# Antibody Fv variants against a bacterial acetyl-CoA carboxylase

Target, acetyl-CoA carboxylase from Lactobacillus paracollinoides: MTKDVQLILERLQPFFKQRSQTRYWLQITDNHYGQTYNVFFNYQRKWHRLKSQPLHTLNTYNLADLEAIVTELQTLTKLTIDYVGFGEQVWPNRQQRIQRKPHGYE

Starting Fv, numbered sequentially along each chain: VH: EVQLVQSGAEVKKPGASVKVSCKASGYTYTGYTAHWVRQAPGQGLEWIGGILFRNGNTYYRRKFQGRVTMTADTSTSTVYMELSSLRSEDTAVYYCARSGALSPFLILKIQYWGQGTLVTVSS VL: DVQVTQSPSSLSASVGDRVTITCRSSQSLLDWSGANVLSWYLHKPGKAPQLLIYDASNRHSGVPDRFSGSGSGTDFTLTISSLQPEDFATYYCLQLVFLPFTFGQGTKVEIK

Co-folded model of the target and the binder:
């Protein structure tokens, strides 16, 4: 297990509380100005505002490294991952567009 | 590579206690849950309880409450199970196992298992 | 406690046979994410249990594709599409939704 994945999982643990009518997901942002990848735990209870909790900033700003981290995370968590700030970028190994649903926030 | 190594076989008299250890190597995640499972001769697998390694929180099956104590030593990556007031029916192979944390947000599977420890209770 | 009942308790089969084992839970094992949190194990005497299937249908790493799991809610099935000599063992389902976690009673698969 990579160090970045270990830290994400450890920092996710304090959020044990599962509430009814609440959506939970991870969000990864590409901060172009800071040249960082940032991981957030997001949740939104029905009829409430979105809550976003920062978990971890990756120790790398390399897309292939990010792809490996995401692949490992997907074997360990039930949370879906949402991507913001990636524009038209494509996963180097999967050859798929990273950011799929910008319109999902309309 | 992840390995769970348990302490050796034990022979005990009724009324005694036994403490079985389980040490992990090659496993760096500290948020895991350790589980104890036993199999008596001719019987199926039975979950005894578990301990969340980071904070020491325990969960025991009711039939063992009052007789079982699980502890963790984070400095040695070792968990222990102590079973007291032993009876002949406690004769079994005892397995330690590990999963991720008991979290609704994590995939839960018990995938790493120790080699087993035979505990024999006889007069 | 959630009861998990396997069927059959034992069966005899030959190498190459298709084997089906069922597991029935007294309560739904579906969680908030849409996963059914039931695992299948293979256990041989003198060896540790081996994880085959997690979340009802996901094959654990390194498990041959002849093993498959299916089912939802309360009814689950493990299928071995073509039984191999190393598959003669006792199989257990395990529910991981409700504490205490509970195994089925086991299904012994014996050579015919």
């Amino acid at each position: 297990m990579t160090k970045d994945v270990q830290l994400i999982l450890e920092r996710l643990q304090p959020f044990f509380k599962q509430r009814s009518q609440t959506r939970y997901w991870l969000q990864i942002t590409d901060n172009h100005y800071g040249q960082t990848y940032n991981v957030f735990f997001n949740y939104q209870r029905k009829w409430h505002r979105l809550k976003s909790q920062p978990l971890h900033t990756l120790n790398t700003y390399n897309l292939a490294d990010l792809e490996a981290i995401v692949t490992e995370l997907q074997t360990l968590t039930k949370l879906t991952i949402d991507y913001v700030g990636f524009g038209e970028q494509v996963w180097p190994n999967r050859q798929q567009r990273i950011q799929r649903k910008p319109h999902g926030y309309e | 590579e992840v390995q769970l190594v348990q302490s050796g076989a034990e022979v005990k008299k009724p009324g005694a206690s036994v403490k079985v250890s389980c040490k992990a190597s090659g496993y760096t995640y500290t948020g895991y849950t350790a589980h104890w499972v036993r199999q008596a001769p001719g019987q199926g697998l039975e979950w005894i309880g578990g301990i969340l390694f980071r904070n020491g929180n325990t969960y025991y099956r009711r039939k063992f409450q009052g007789r079982v104590t699980m502890t963790a030593d984070t400095s040695t990556s070792t968990v222990y199970m102590e079973l007291s007031s032993l009876r002949s029916e406690d004769t079994a192979v005892y397995y330690c196992a590990r999963s991720g944390a008991l979290s609704p947000f994590l995939i839960l599977k018990i995938q790493y298992w120790g080699q087993g420890t035979l505990v024999t209770v006889s007069s | 406690d959630v009861q998990v009942t396997q069927s059959p308790s034992s069966l005899s089969a030959s190498v190459g046979d298709r084997v089906t084992i069922t597991c029935r839970s007294s309560q739904s094992l579906l969680d908030w994410s849409g996963a059914n949190v039931l695992s299948w194990y293979l256990h041989k005497p003198g060896k540790a249990p081996q994880l085959l299937i997690y979340d009802a249908s996901n094959r654990h790493s390194g498990v041959p594709d002849r093993f498959s799991g299916s089912g939802s809610g309360t009814d689950f099935t493990l299928t071995i599409s073509s039984l191999q000599p190393e598959d003669f063992a006792t199989y257990y389902c395990l529910q991981l939704v409700f504490l205490p976690f509970t195994f089925g009673q086991g299904t012994k698969v014996e050579i015919k």

Every structure and every effect on binding described here is computed, and none is measured.

## CDR-H3 near target Leu76 and Phe16

Round 1. If the starting Fv takes VH G100L and VL H60A, its complex with the target is predicted to form more readily. VH Gly100 has no stable target contact, whereas leucine rests against Leu76 in a target helix. VL position 60 stays out of contact either way, so the added hydrophobic packing is the likelier cause, though neither mutation is tested alone. This variant becomes the incumbent.

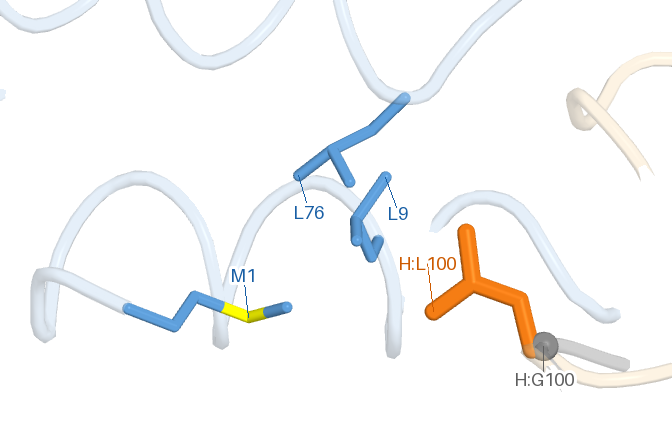
VH G100L beside target Met1, Leu9 and Leu76, with the old residue gray, the new side chain orange and target residues blue. Throughout, dashed lines are the polar contacts of just the one model drawn; the text follows the consensus of the predictions, so the two can differ.

Round 2. With VH A101L and L102I installed, the Fv is expected to be an equivalent binder. VH position 101 trades target Phe16 for Gln13, and VH position 102 loses a marginal brush with Phe16. Exchanging one contact for another appears to bring no net benefit, and the incumbent stays.

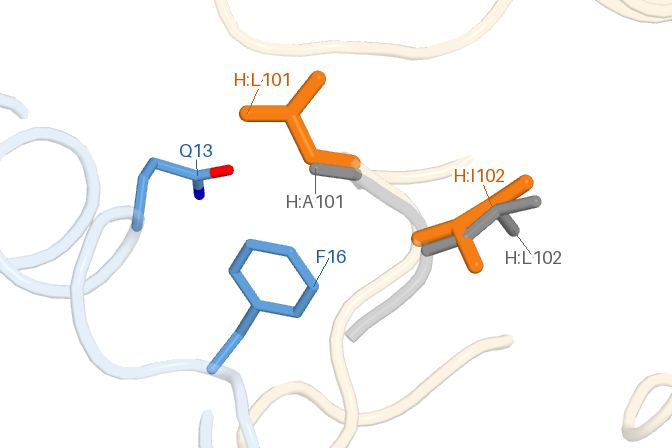
VH A101L and L102I with target Gln13 and Phe16.

Round 3. Relative to the incumbent, VH S103P with F105G is predicted to strongly disfavor complex formation. No reliable pose emerges, leaving only the old contacts to interpret. VH Ser103 lies against target Phe16, and VH Phe105 nestles among target Phe15, Phe16, Gln18, Tyr24, Phe41 and Leu79. Glycine would empty that largely aromatic pocket, and proline may distort the loop. Both are dropped.

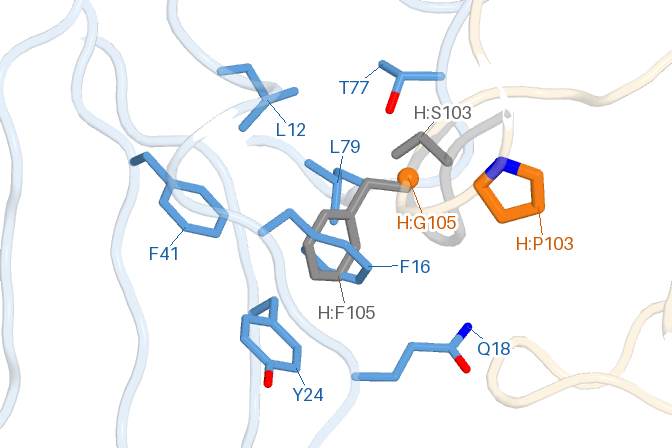
VH S103P and F105G with target residues including Phe16, Tyr24, Phe41 and Leu79.

Round 4. If the Fv undergoes VH L100I and L102M, the modelled complex forms about as readily. Isoleucine only grazes target Met1 and Leu76, where leucine packs against Leu76, and methionine finds no lasting partner. VH position 100 seems to tolerate a similar aliphatic side chain. The incumbent is unchanged.

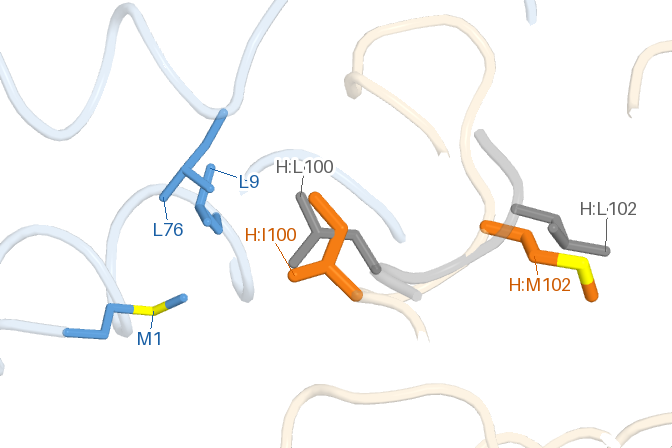
VH L100I and L102M with target Met1, Leu9 and Leu76.

## CDR-H1, CDR-H3 and the target helices

Round 5. With VH Y29N and L100I, the Fv is predicted to be a far inferior binder, and it cannot be placed on the target with confidence. In the incumbent, which stays, VH Tyr29 covers target Met1, Gln6 and Leu9. Since L100I is tolerated in round 4, suspicion falls on replacing this broad ring with a short, polar amide.

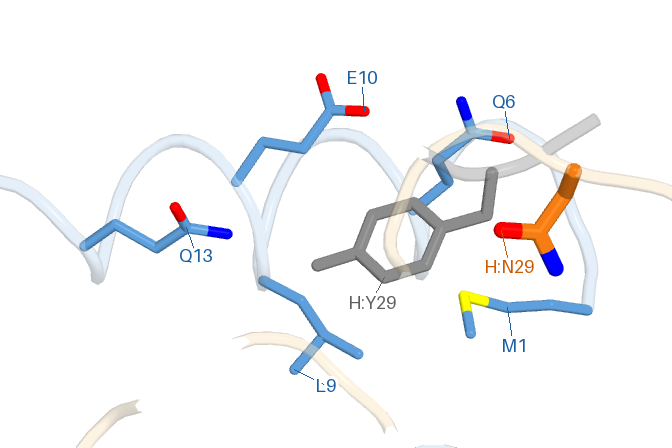
VH Y29N with target Met1, Gln6, Leu9, Glu10 and Gln13.

Round 6. Against the incumbent, VH Y29K with I107T is computed to disfavor binding heavily and is discarded. The bound geometry is uncertain. VH Ile107 normally lies along target Thr75, Leu76 and Thr77, with a backbone-to-backbone hydrogen bond to Leu76. Threonine offers less nonpolar surface, but its effect cannot be separated from the loss of the tyrosine.

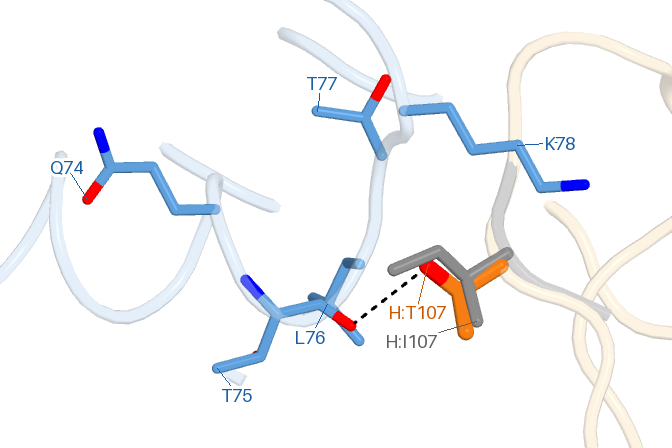
VH I107T with target Gln74 through Lys78.

Round 7. If the Fv takes VH Y27K and I107W, the complex is expected to form less readily. VH position 27 loses its faint contact with target Met1. Tryptophan keeps the backbone bond to target Leu76, bonds to the Thr77 backbone and reaches Lys78, but leaves Thr75. VH Tyr29 also loses target Leu9, and VH Phe105 loses target Gln18, suggesting a disturbed fit across the site. The incumbent holds.

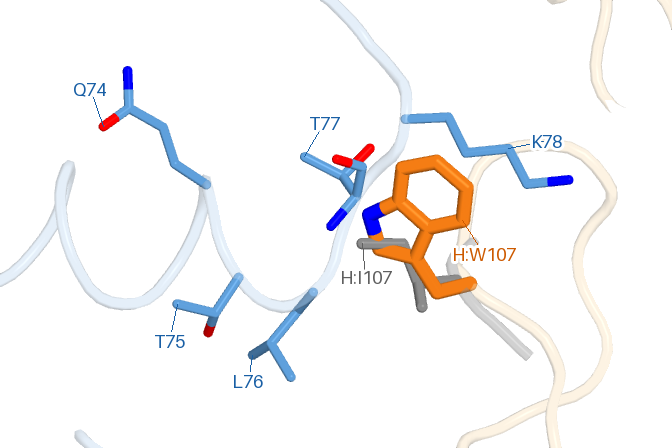
VH I107W with target Gln74 through Lys78.

Round 8. Carrying VH Y29A and I107Y, the Fv is modelled as an inferior binder. VH Tyr107 retains the isoleucine's contacts and adds target Lys78, while VH Ala29 gives up target Met1, Gln6 and Leu9. The missing ring at VH position 29 is the more obvious liability. Neither mutation is kept.

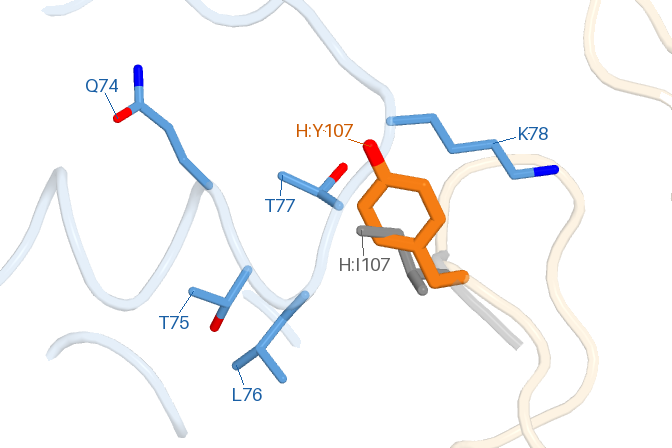
VH I107Y with target Gln74 through Lys78.

Round 9. Relative to the incumbent, VH P104G with I107F is predicted to sharply disfavor the complex, and no trustworthy pose results. VH Pro104 ordinarily sits against target Phe16 and Gln18. Glycine would remove that surface and could loosen the loop beside VH Phe105, although the bulkier residue at VH position 107 may contribute. The incumbent remains.

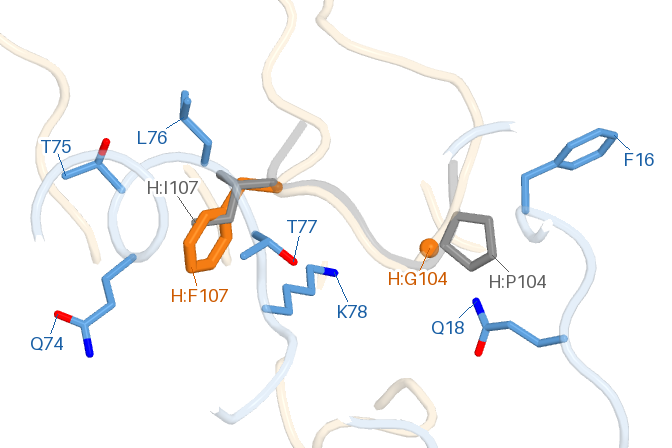
VH P104G and I107F with target Phe16, Gln18 and Gln74 through Lys78.

Round 10. If the Fv undergoes VH Y29L and L100W, the computed complex forms less readily. VH Leu29 merely skims target Gln6. VH Trp100 takes over target Met1 and Leu9 but abandons Leu76, and VH Arg54 loses its salt bridge to target Glu10. Covering the tyrosine's patch from another position apparently does not compensate, and the pair is set aside.

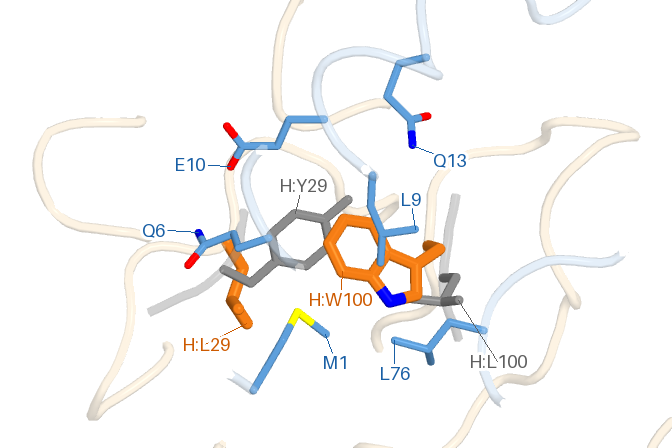
VH Y29L and L100W with target residues including Met1, Gln6, Leu9 and Leu76.

## CDR-H2, CDR-L1 and the CDR-H3 tip

Round 11. With VH L52D and VL W32S installed, the Fv is predicted to be a superior binder. VH position 52 has no persistent target contact before or after, and VL Ser32 sheds the tryptophan's packing against target Gln18 and Leu79. VH Lys109 gains a hydrogen bond to the target Thr75 backbone, while VH Arg54 loses its salt bridge to target Glu10. These contacts do not readily explain the gain. Both mutations enter the incumbent.

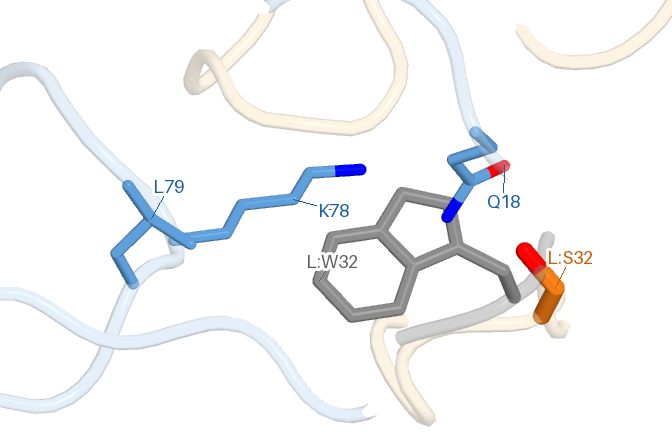
VL W32S with target Gln18, Lys78 and Leu79.

Round 12. Compared with the new incumbent, VH S103P with L106V is expected to strongly disfavor association and is rejected. Its placement on the target is unresolved. VH Ser103 and Leu106 both normally touch target Phe16, and the leucine also meets target Thr77. As in round 3, proline may impose an unsuitable backbone shape, though the shorter valine could also cost packing.

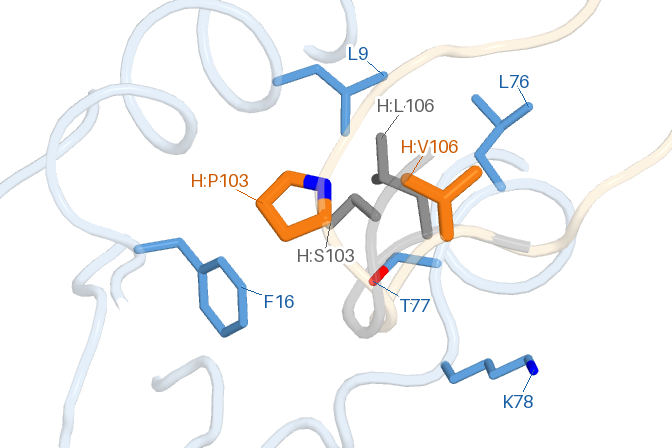
VH S103P and L106V with target residues including Phe16, Leu76 and Thr77.

Round 13. If the Fv takes VH R54G and F105H, the complex is predicted to form less readily. Glycine removes the arginine's hydrogen bond and packing with target Gln13. Histidine preserves the backbone-mediated bonds to target Thr77 and Lys78 and picks up Leu12 and Gln13, but loses Gln18 and Tyr24. A smaller, more polar ring probably suits this pocket less well. The incumbent stays.

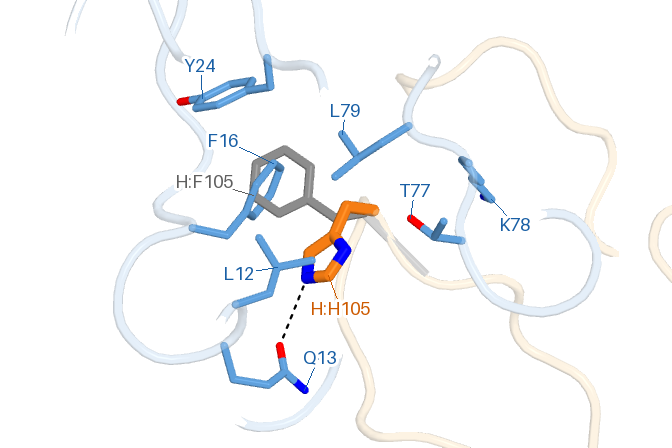
VH F105H with target residues including Leu12, Gln13, Phe16, Tyr24 and Leu79.

## The target's N-terminal helix and the loops around Phe16 and Thr77

Round 14. With VH Y29E and VL Y54F, the Fv is computed to be an inferior binder. VH Tyr29 spans target Met1, Gln6, Leu9 and Glu10, whereas glutamate keeps only Gln6 and may be repelled by Glu10. The VL framework mutation removes a slight contact with target Thr75, and the bond from VH Lys109 to that residue disappears too. Either mutation could matter, and neither is retained.

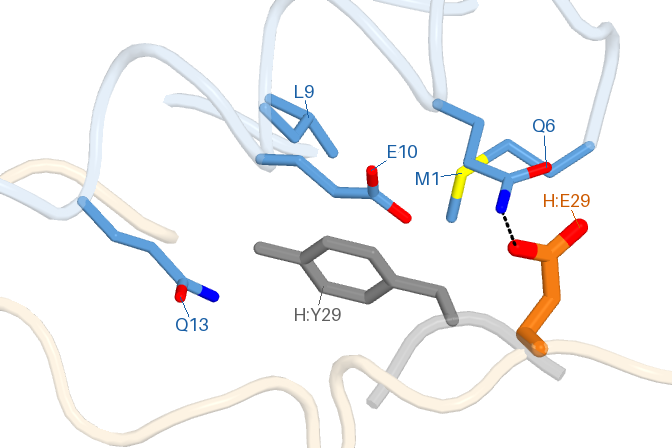
VH Y29E with target Met1, Gln6, Leu9, Glu10 and Gln13.

Round 15. Relative to the incumbent, VH S103H with F105N is predicted to disfavor complex formation. Histidine touches target Phe16, as serine does. Asparagine maintains the backbone bonds but loses target Gln18 and Tyr24, echoing round 13. Those bonds seem insufficient without a large nonpolar ring in the pocket. The incumbent holds.

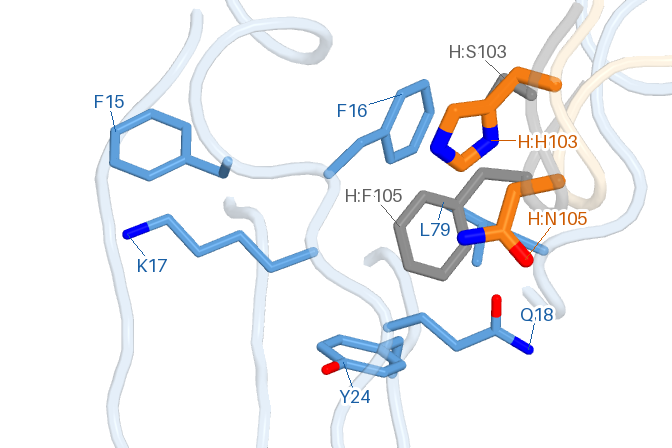
VH S103H and F105N with target residues including Phe16, Gln18, Tyr24 and Leu79.

Round 16. If the Fv undergoes VH Y29K and I107L, the modelled complex forms far less readily. Leucine keeps the isoleucine's contacts and adds target Lys78, but lysine retains only a glancing contact with target Glu10. Uncovering the target's N-terminal helix is the likelier cause, and the opposite charges yield no salt bridge. The pair is dropped.

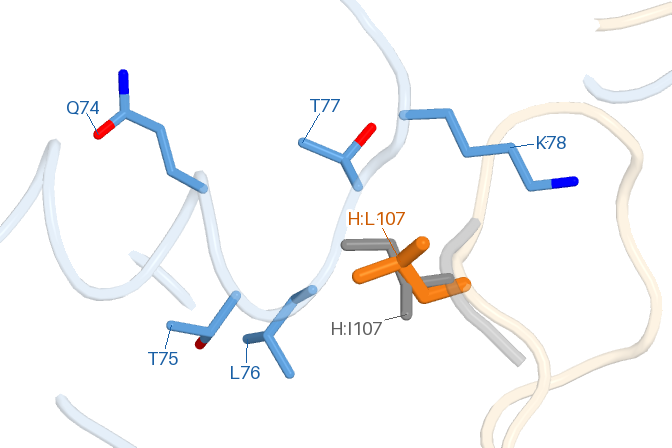
VH I107L with target Gln74 through Lys78.

Round 17. With VH S103H and I107R installed, the Fv is expected to be a superior binder. VH His103 keeps target Phe16, adds packing against Gln13 and hydrogen-bonds to the Gln13 backbone. VH Arg107 stretches along target Thr75 through Lys78, preserves the Leu76 backbone bond and adds bonds to the Gln74 and Thr77 backbones. Arginine plausibly suits this helix end because its stem can pack while its tip donates hydrogen bonds to exposed carbonyls. Neither mutation is isolated, and both join the incumbent.

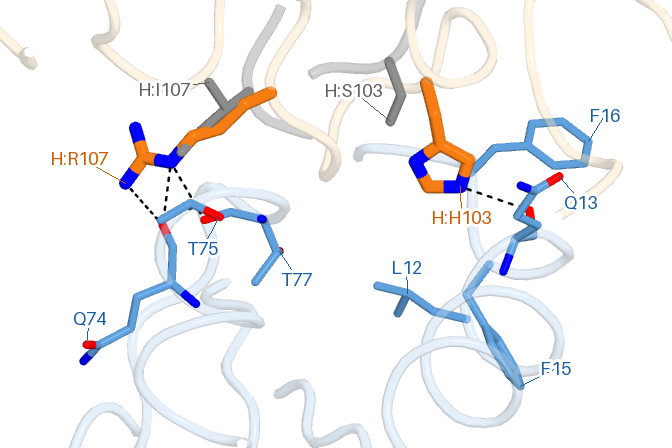
VH S103H and I107R with target residues including Gln13, Phe16, Gln74 and Thr77.

## The whole interface

The best design comes from round 17 and is predicted to bind far better than the start. It carries VH L52D, G100L, S103H and I107R with VL W32S and H60A.

Its sequence: VH: EVQLVQSGAEVKKPGASVKVSCKASGYTYTGYTAHWVRQAPGQGLEWIGGIDFRNGNTYYRRKFQGRVTMTADTSTSTVYMELSSLRSEDTAVYYCARSLALHPFLRLKIQYWGQGTLVTVSS VL: DVQVTQSPSSLSASVGDRVTITCRSSQSLLDSSGANVLSWYLHKPGKAPQLLIYDASNRASGVPDRFSGSGSGTDFTLTISSLQPEDFATYYCLQLVFLPFTFGQGTKVEIK

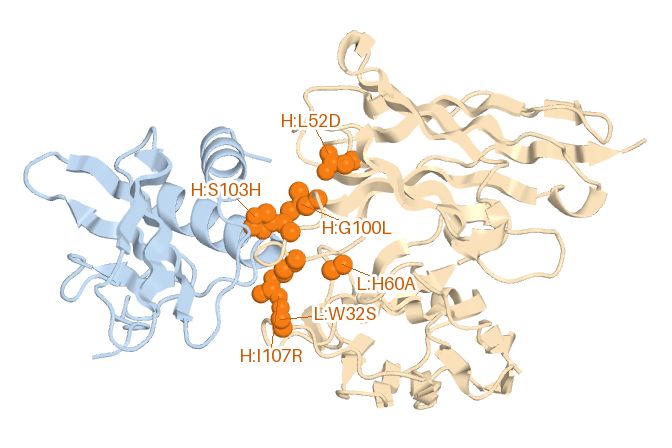
The whole final complex, with the target pale blue, the binder pale orange and side chains that differ from the start as orange spheres.

The predictions favor two aromatic anchors. VH Tyr29 covers target Met1 and the adjoining helix, and VH Phe105 fills the pocket of target Phe15, Tyr24, Phe41 and Leu79 while its backbone bonds to Thr77 and Lys78. Every variant replacing either anchor fares worse, although each also carries a second mutation.

Around these anchors, the predictions favor a medium aliphatic side chain at VH position 100, against target Leu9 and Leu76, and proline at VH position 104, against target Phe16 and Gln18. VH positions 103 and 107 do best with histidine and arginine together, side chains that both pack and hydrogen-bond to the target backbone. In the best design, salt bridges also join VH Arg54 to target Glu10 and VL Asp31 to target Lys78, and a small serine suffices at VL position 32.

On the same paired evidence, the changes to avoid are nonaromatic residues at VH position 29, smaller or polar residues at VH position 105, proline at VH position 103 and glycine at VH position 104. Aromatic bulk at VH position 100 or 107 also appears only in variants with weaker predicted binding.